Substitutions in a minibinder against a Parcubacteria transcriptional repressor

The target is a transcriptional repressor from the Parcubacteria group, possibly a single domain of it.

Target sequence: MKQKIILDTLQSAGYKFTKTRKKICDTITQTKKLFCVADISHTIPQVNQASVYRTFEILETLNLITPTIKIDGQQYYEKHDESHHHHHIICKRCKKTKCVDCNITTSSISGFTQITHATVLVGVCNSCS

Starting binder: MSEKLMKIVIEELKKMSDEQAIELMQELFDDAQPKEEFIIEQEKVKLKRRDNRLYKAFEKELKKWRKRKAQ

Here is the predicted structure of the unmutated complex.
């Protein structure tokens, strides 16, 4: 996900490029594949959490980030990636993530074509066990 | 602008000094789309019963935003 595409999309939709908005978006582009508002707020604690939530809401509406799974009341997101989707596992205790290979072969489901899927698994890593 | 976001905003405003709260209100209103005015108004009305001091500041900043849009 490129910073320029985010800024152009925001501007085209009528949203301002404040210094605060840019800082939040830059942080999102540099963060890990699965992230939540708390991850961003922790990285830039000088920014009000309300401003982070507002930016997430706008980015989700514009399809620049996609909600995936909720852990402990926190909504997790992934950045829009046109190249391909990978499966992920996240530790529910320390939030460490890892890409995992998909063992699900293409399946036939009656009445459907062009079937795709994306999976986020939740577990506990060995360090947290 | 959602009801969930406004709940978060109001909780943060209660924790701030008056000066900081006004700055956050100005940031949020400056970013608000005209179609979101209805939601902002609903949350202002709810605030009247919960925190009159914040309600008055919120109303003042919303009034300023409306004047800027009317130009």
């Amino acid at each position: 996900m490129k910073q320029k595409i985010i800024l152009d999309t925001l501007q085209s939709a009528g949203y301002k490029f404040t210094k605060t908005r840019k800082k939040i978006c830059d942080t999102i582009t540099q963060t890990k594949k699965l992230f939540c508002v708390a991850d961003i707020s922790h990285t830039i604690p000088q920014v009000n959490q309300a401003s982070v939530y507002r930016t997430f809401e706008i980015l989700e509406t514009l399809n620049l980030i996609t909600p995936t799974i909720k852990i402990d009341g926190q909504q997790y997101y992934e950045k829009h990636d046109e190249s391909h989707h990978h499966h992920h596992i996240i530790c529910k205790r320390c939030k460490k993530t890892k890409c995992v290979d998909c063992n699900i072969t293409t399946s036939s489901i009656s009445g459907f074509t062009q079937i795709t899927h994306a999976t986020v698994l939740v577990g506990v890593c060995n360090s947290c066990s | 602008m959602s009801e969930k976001l406004m709940k978060i905003v109001i909780e943060e405003l209660k924790k701030m000094s008056d000066e900081q709260a006004i700055e956050l209100m100005q940031e949020l209103f400056d970013d608000a789309q005209p179609k979101e005015e209805f939601i902002i108004e609903q949350e202002k009305v709810k605030l009247k019963r919960r925190d009159n001091r914040l309600y008055k500041a919120f109303e003042k900043e919303l009034k300023k935003w409306r004047k800027r849009k009317a130009q």

Nothing here is measured: the structures and binding effects all come from a model's predictions.

The first candidate is E12K+L24F. The binder's Glu12 rests against target Gln49 and Ala50 and hydrogen-bonds to the Ala50 backbone, while its Leu24 lies against Asn48 and Ala50. With both substitutions in place, the binder appears to fall far short of the starting design, our running best. The model cannot place it reliably. Lysine cannot accept a hydrogen bond as glutamate does, and phenylalanine may crowd the site, so either could be responsible.

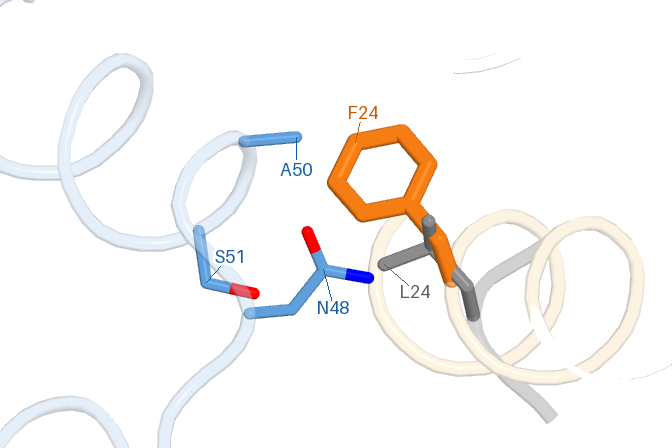
L24F near target Asn48, Ala50 and Ser51, with the old side chain in gray, the new one in orange and target residues in blue. The close-ups each come from a single predicted structure, whose polar contacts are dashed; only those that persist from model to model count as bonds in the text.

Next comes M16N+D31Q. Binder Met16 touches target Asn48. Binder Asp31 forms salt bridges with target Arg21 and Arg54, plus a backbone hydrogen bond to Arg54. In predicted binding, the pair makes the binder far inferior to the running best, and no dependable pose emerges. Removing the negative charge between two arginines is a plausible cause, though the shorter residue at 16 may contribute.

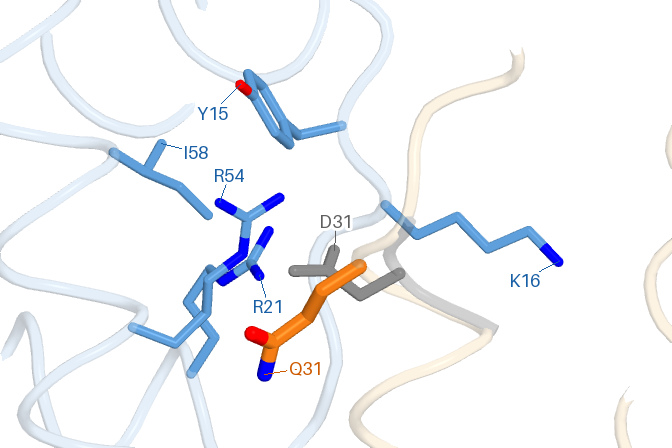
D31Q with target Tyr15, Lys16, Arg21, Arg54 and Ile58.

E12K+E27A again replaces the glutamate that bonds to the target's Ala50 backbone, along with binder Glu27, which hydrogen-bonds to target Ser51. The prediction classes this candidate as strongly affinity-reducing. Its position on the target is again uncertain. Both candidates containing E12K fare badly, which casts suspicion on the lysine, but each carries a second substitution.

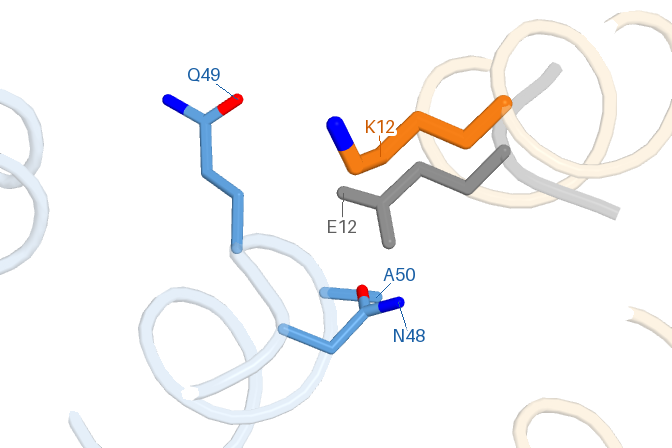
E12K beside target Asn48, Gln49 and Ala50.

M16A+L24Y changes the two binder residues that lean on target Asn48, with Leu24 also reaching Ala50. This candidate is predicted to bind more weakly than the running best. Ala16 makes no lasting contact, and Tyr24 keeps Asn48 but loses Ala50. Alanine is probably too short, and a flat aromatic ring may fit here less well than branched leucine.

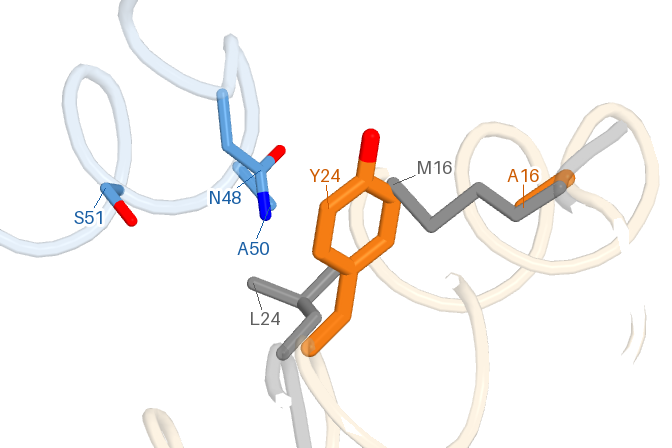
L24Y and M16A near target Asn48, Ala50 and Ser51.

In I8R+D30S, the outgoing Ile8 sits against target Tyr53, and Asp30 lies along target Lys16 in a salt bridge. Here the model's verdict is that the variant binds worse. Arg8 still meets Tyr53, Ser30 only grazes Lys16, and binder Glu27 picks up target Thr20. The cost could come from the lost charge pair or from putting a charge in place of a compact hydrophobic side chain.

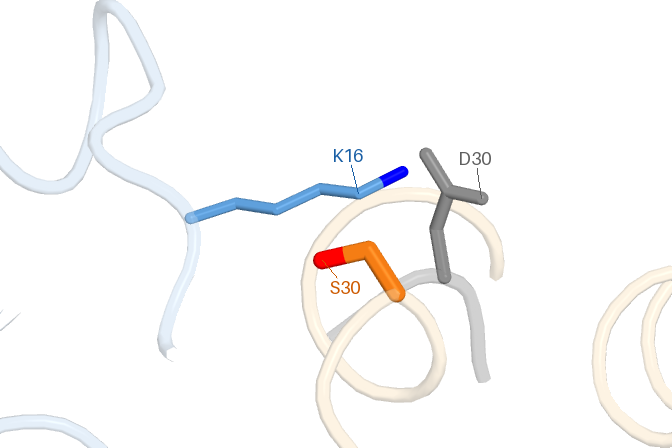
D30S beside target Lys16.

M16Q+Q33L replaces the methionine on target Asn48 and binder Gln33, which hydrogen-bonds to the target's Gly14 backbone and touches Tyr15. With these in place, the binder appears to outbind the running best, so both are carried forward. Leu33 settles against Gly14 and Tyr15, while Gln16 just brushes Asn48. Binder Asp30 trades its packing and salt bridge with Lys16 for a backbone hydrogen bond, and binder Glu36 is no longer close to the like-charged target Glu57. Hydrophobic contact with Tyr15 and reduced repulsion may both help, but neither substitution can be credited alone.

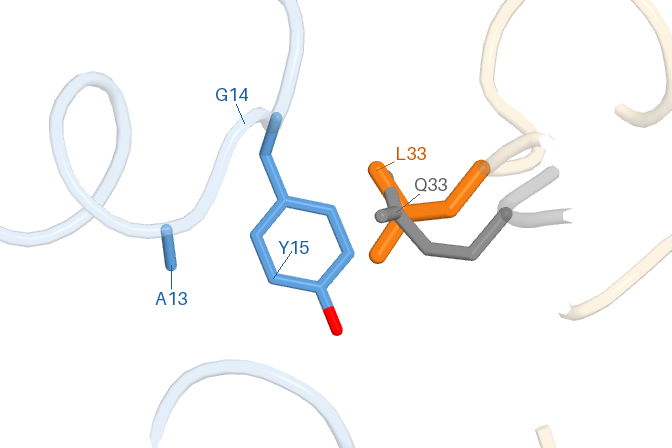
Q33L with target Ala13, Gly14 and Tyr15.

V9A+A57L alters binder Val9, which only grazes target Ala50, and binder Ala57, in the fourth helix, which has no regular target contact. The pair is predicted to make the binder superior, and this candidate becomes the running best. Neither position gains a contact, but their surroundings change. Binder Lys4 now meets target Tyr53, and Leu5 and Ile8 reach Ala50, while Glu12 stops packing on Ala50 and Leu33 leaves Gly14. A smaller residue at 9 may let the first helix sit closer, although Leu57 could also act through the binder's fold.

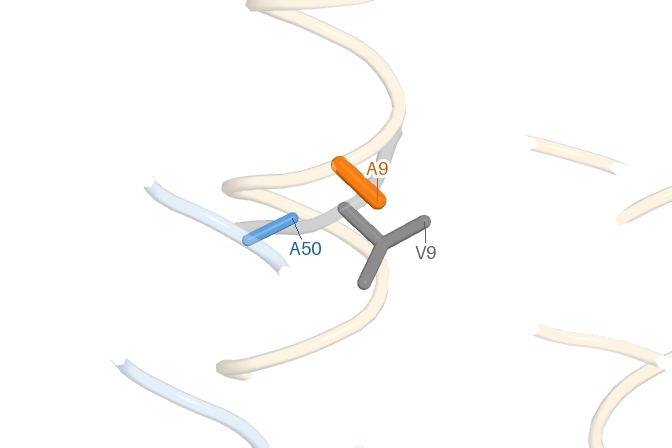
V9A beside target Ala50.

K4E+A32V reverses the charge of binder Lys4, which lies on target Tyr53, and enlarges Ala32, at the fringe of target Arg54. The predicted class is strongly affinity-reducing. Glu4 makes no consistent contact, and Val32 remains marginal. Binder Met1 gains a backbone hydrogen bond to Glu57, but Leu5 loses Ala50 and Glu57, and Leu24 loses Ala50. The hydrophobic center of the interface seems to loosen.

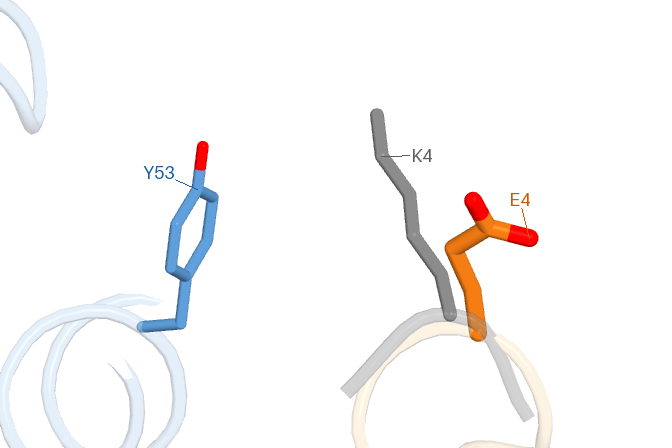
K4E beside target Tyr53.

K4E+F29L combines the same change at the Tyr53 contact with one at binder Phe29, a second-helix residue that does not engage the target. This binder is expected to bind more weakly than the running best. Glu4 does touch Tyr53 this time, and Leu29 stays out of contact, so the contacts alone do not explain the drop. A positive charge may suit the aromatic ring and nearby target Glu57 better than a negative one.

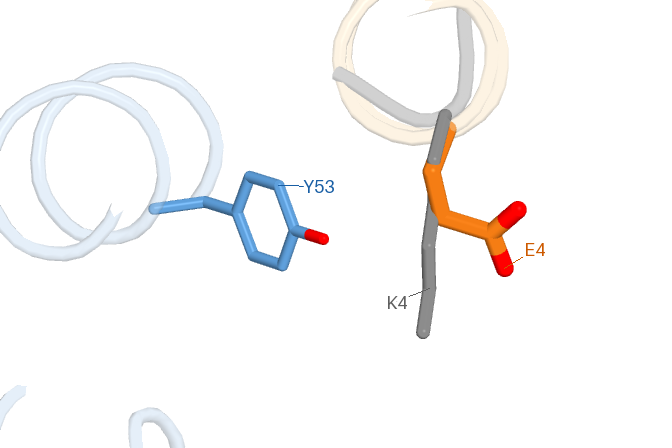
K4E and the neighboring target Tyr53.

K7N+I22V changes binder Lys7 and Ile22, in the first and second helices, neither of which holds on to the target. The upshot is that predicted binding stays about the same. The new residues also stay clear of the interface, and the fold apparently tolerates them. The running best is retained.

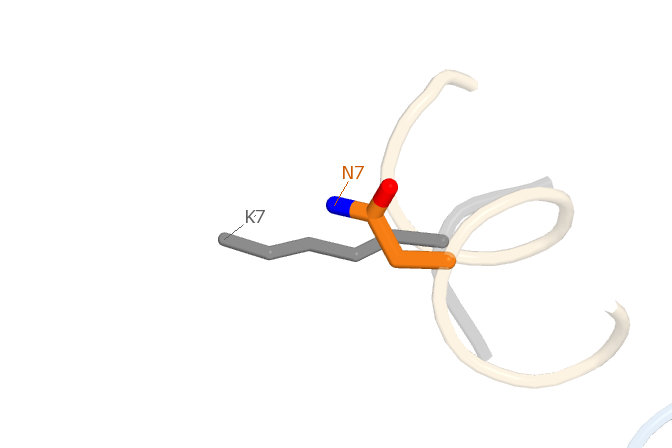
K7N, with no target residue near enough to draw.

L13M+F29L likewise involves two binder residues with no sustained target contact. With this pair in place, the binder appears to match the running best, and the substitutions are not kept. Neither new residue engages the target. F29L can evidently be tolerated, which points toward K4E as the problem in their earlier pairing, unless Met13 compensates here.

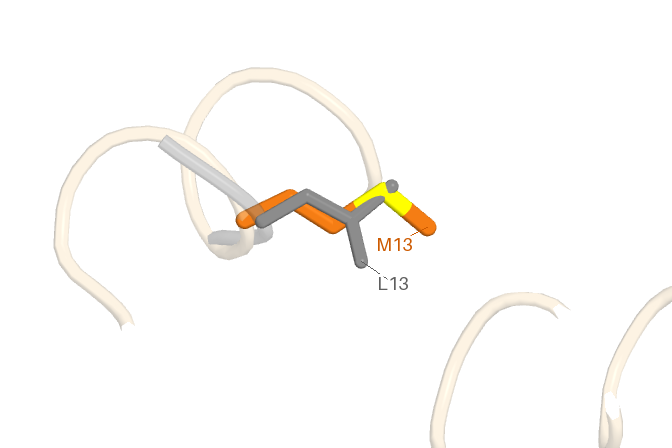
L13M, with no target residue close enough to show.

F29L+R49K pairs that leucine with a change at binder Arg49, in the third helix; neither original residue is part of the interface. In predicted binding, the pair leaves the binder inferior to the running best. Both replacements remain out of contact, so the interface offers no explanation. An effect on the binder's own structure is possible.

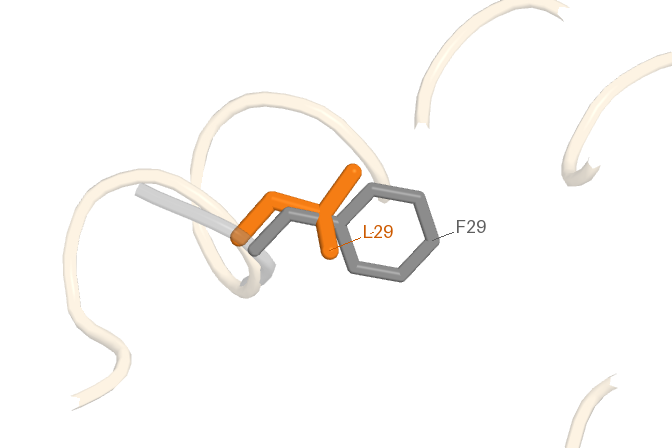
F29L, with no target residue within drawing range.

E12M+Q16A removes two polar binder side chains. In the running best, Glu12 lies against target Asn48 and Gln49 and hydrogen-bonds to the backbone of Gln49 and Ala50, while Gln16 hydrogen-bonds to Asn48. The model classes the pair as strongly affinity-reducing. Met12 covers Asn48, Gln49 and Ala50 without the hydrogen bonds, and Ala16 falls out of reach. Binder Leu5 and Ile8 lose Ala50, though Met1 gains a backbone bond to Glu57. Backbone NH groups at the start of a helix often favor an acidic partner, and nonpolar contact is probably a poor replacement.

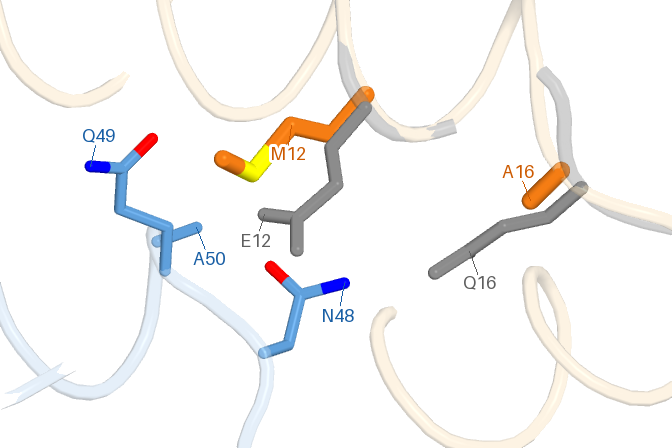
E12M and Q16A with target Asn48, Gln49 and Ala50.

I8K+Q16N replaces the isoleucine spanning target Ala50 and Tyr53 and shortens the glutamine bonded to Asn48. This candidate is computed to bind far more weakly than the running best. Lys8 retains only Tyr53, and Asn16 hardly reaches Asn48. Binder Lys4 also loses Tyr53, while Leu33 regains Gly14. Asparagine keeps the amide but seems to lack the length, and lysine probably suits the nonpolar patch poorly.

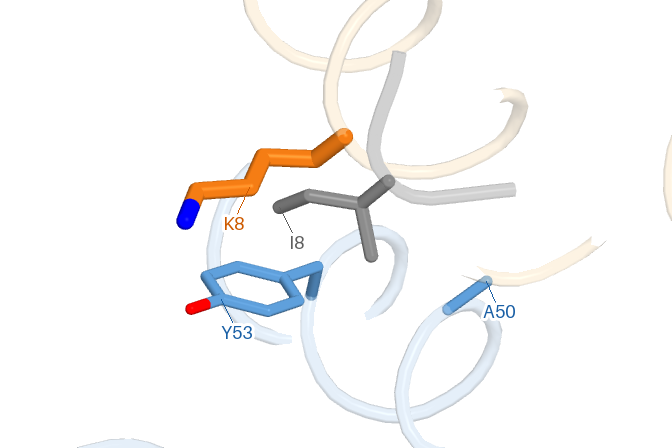
I8K beside target Ala50 and Tyr53.

L5Q+A32Q puts glutamine in place of binder Leu5, which nestles among target Ala50, Tyr53, Arg54 and Glu57, and of Ala32, which skims Arg54. The prediction here is much worse binding, with no trustworthy arrangement of the complex. Burying a polar amide where leucine fits is the likelier cause, but added bulk at 32 cannot be excluded.

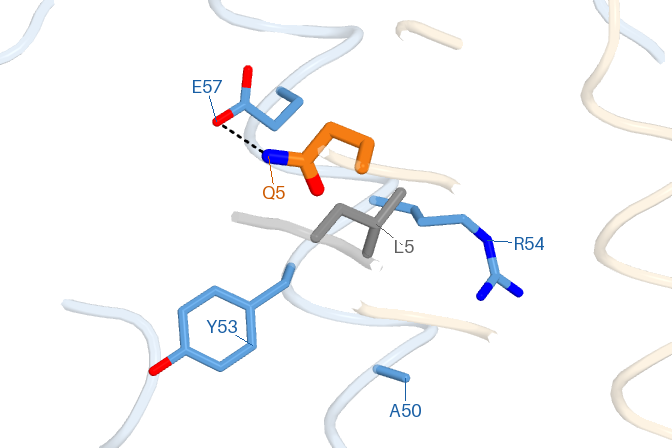
L5Q among target Ala50, Tyr53, Arg54 and Glu57.

I8M+Q16S revisits the binder's isoleucine on target Ala50 and Tyr53 and its glutamine on Asn48. With these substitutions, the binder appears to underperform the running best. Met8 keeps both contacts and adds Gln49, whereas Ser16 makes no stable contact. The lost hydrogen bond may outweigh the wider packing, or flexible methionine may simply fit less snugly.

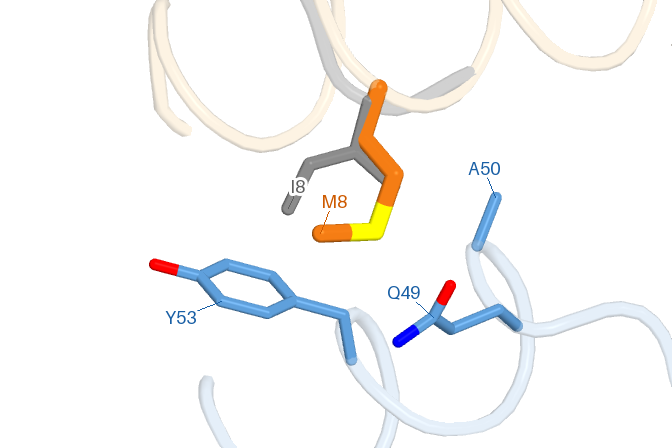
I8M with target Gln49, Ala50 and Tyr53.

E27Q+E36R changes binder Glu27, hydrogen-bonded to target Ser51, and Glu36, salt-bridged to target Arg54. In terms of modelled binding, the pair makes the binder far inferior, and the model settles on no convincing pose. Arg36 would set a positive charge against Arg54, and neutral Gln27 may be a weaker partner for the serine hydroxyl.

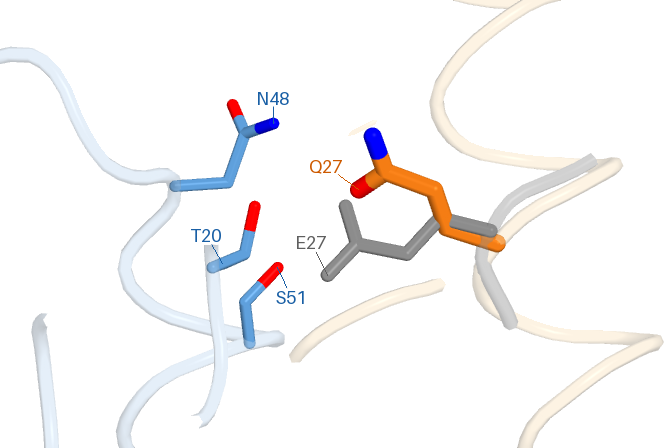
E27Q, overlaid on the earlier design's pose, with target Thr20, Asn48 and Ser51.

M1I+S2G alters the binder's N terminus, where Met1 rests on target Arg54 and Ser2 hydrogen-bonds to target Glu57 through both backbone and side chain. The computed class is strongly affinity-reducing. Ile1 still touches Arg54, and binder Glu12 regains packing on Ala50, but Gly2 lets go of the target. Glycine has no hydroxyl and adds flexibility, which may explain the loss of the Glu57 bonds.

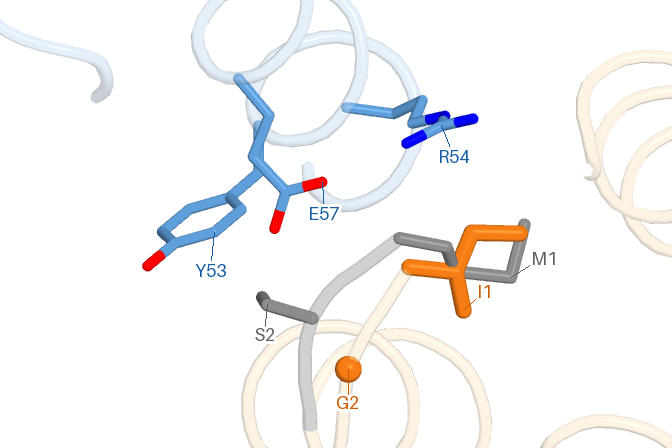
M1I and S2G near target Tyr53, Arg54 and Glu57.

M1R+L5F replaces the methionine on target Arg54 and the leucine surrounded by Ala50, Tyr53, Arg54 and Glu57. This candidate is predicted to bind far more weakly than the running best, and its placement is unreliable. Arg1 could repel Arg54, and phenylalanine may be too large for the space leucine fills.

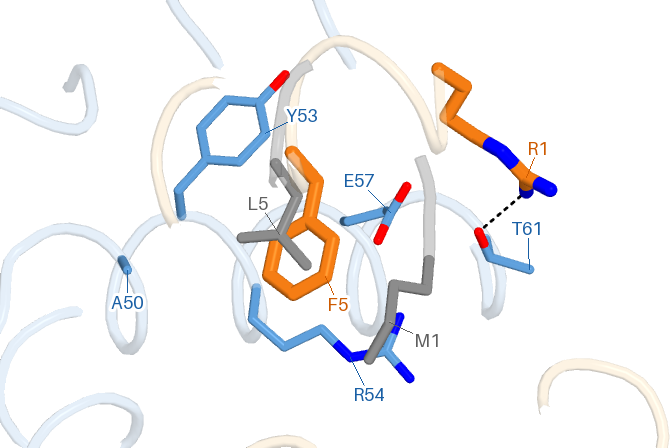
L5F and M1R with target Ala50, Tyr53, Arg54, Glu57 and Thr61.

The best design overall is therefore V9A+M16Q+Q33L+A57L. It is predicted to bind far better than the start, and the model is confident in its interface.

Final binder: MSEKLMKIAIEELKKQSDEQAIELMQELFDDALPKEEFIIEQEKVKLKRRDNRLYKLFEKELKKWRKRKAQ

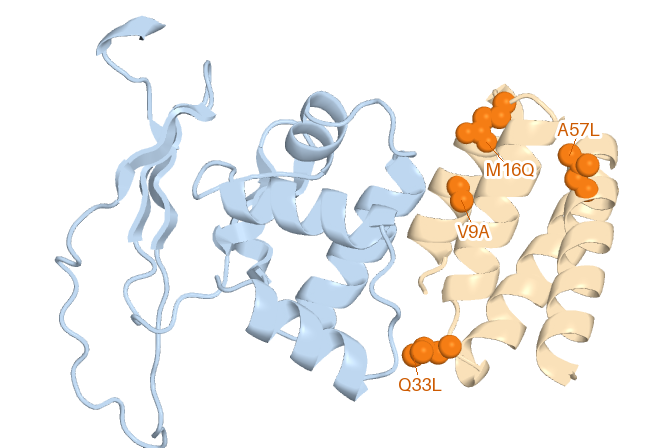
The whole final complex, with the target in pale blue, the binder in pale orange and side chains that differ from the start as orange spheres.

Because the substitutions come in pairs, the preferences at single positions are inferences. The predictions favor medium-sized aliphatic side chains, binder Leu5, Ile8 and Leu24, around target Ala50, with Leu5 and Ile8 also covering Tyr53. Lys4 joins them on Tyr53, and a small residue at 9 may give them room. Leu33 supplies a further hydrophobic contact on target Tyr15.

Around that center, the predictions favor acids: binder Glu12 for the target's Gln49 and Ala50 backbone, Glu27 for Ser51, Asp31 for Arg21 and Arg54, and Glu36 for Arg54. They also favor a polar side chain as long as glutamine at 16 for Asn48, Met1 against Arg54, and Ser2 bonded to Glu57. Asp30 holds target Lys16 through a backbone hydrogen bond.

The changes to avoid, on these predictions, are neutralizing or reversing the acids, placing polar or charged residues at 5 or 8, and introducing aromatic rings at 5 or 24. Short side chains at 16, glutamate at 4, glycine at 2 and added positive charge near target Arg54 also appear only in candidates expected to bind more weakly.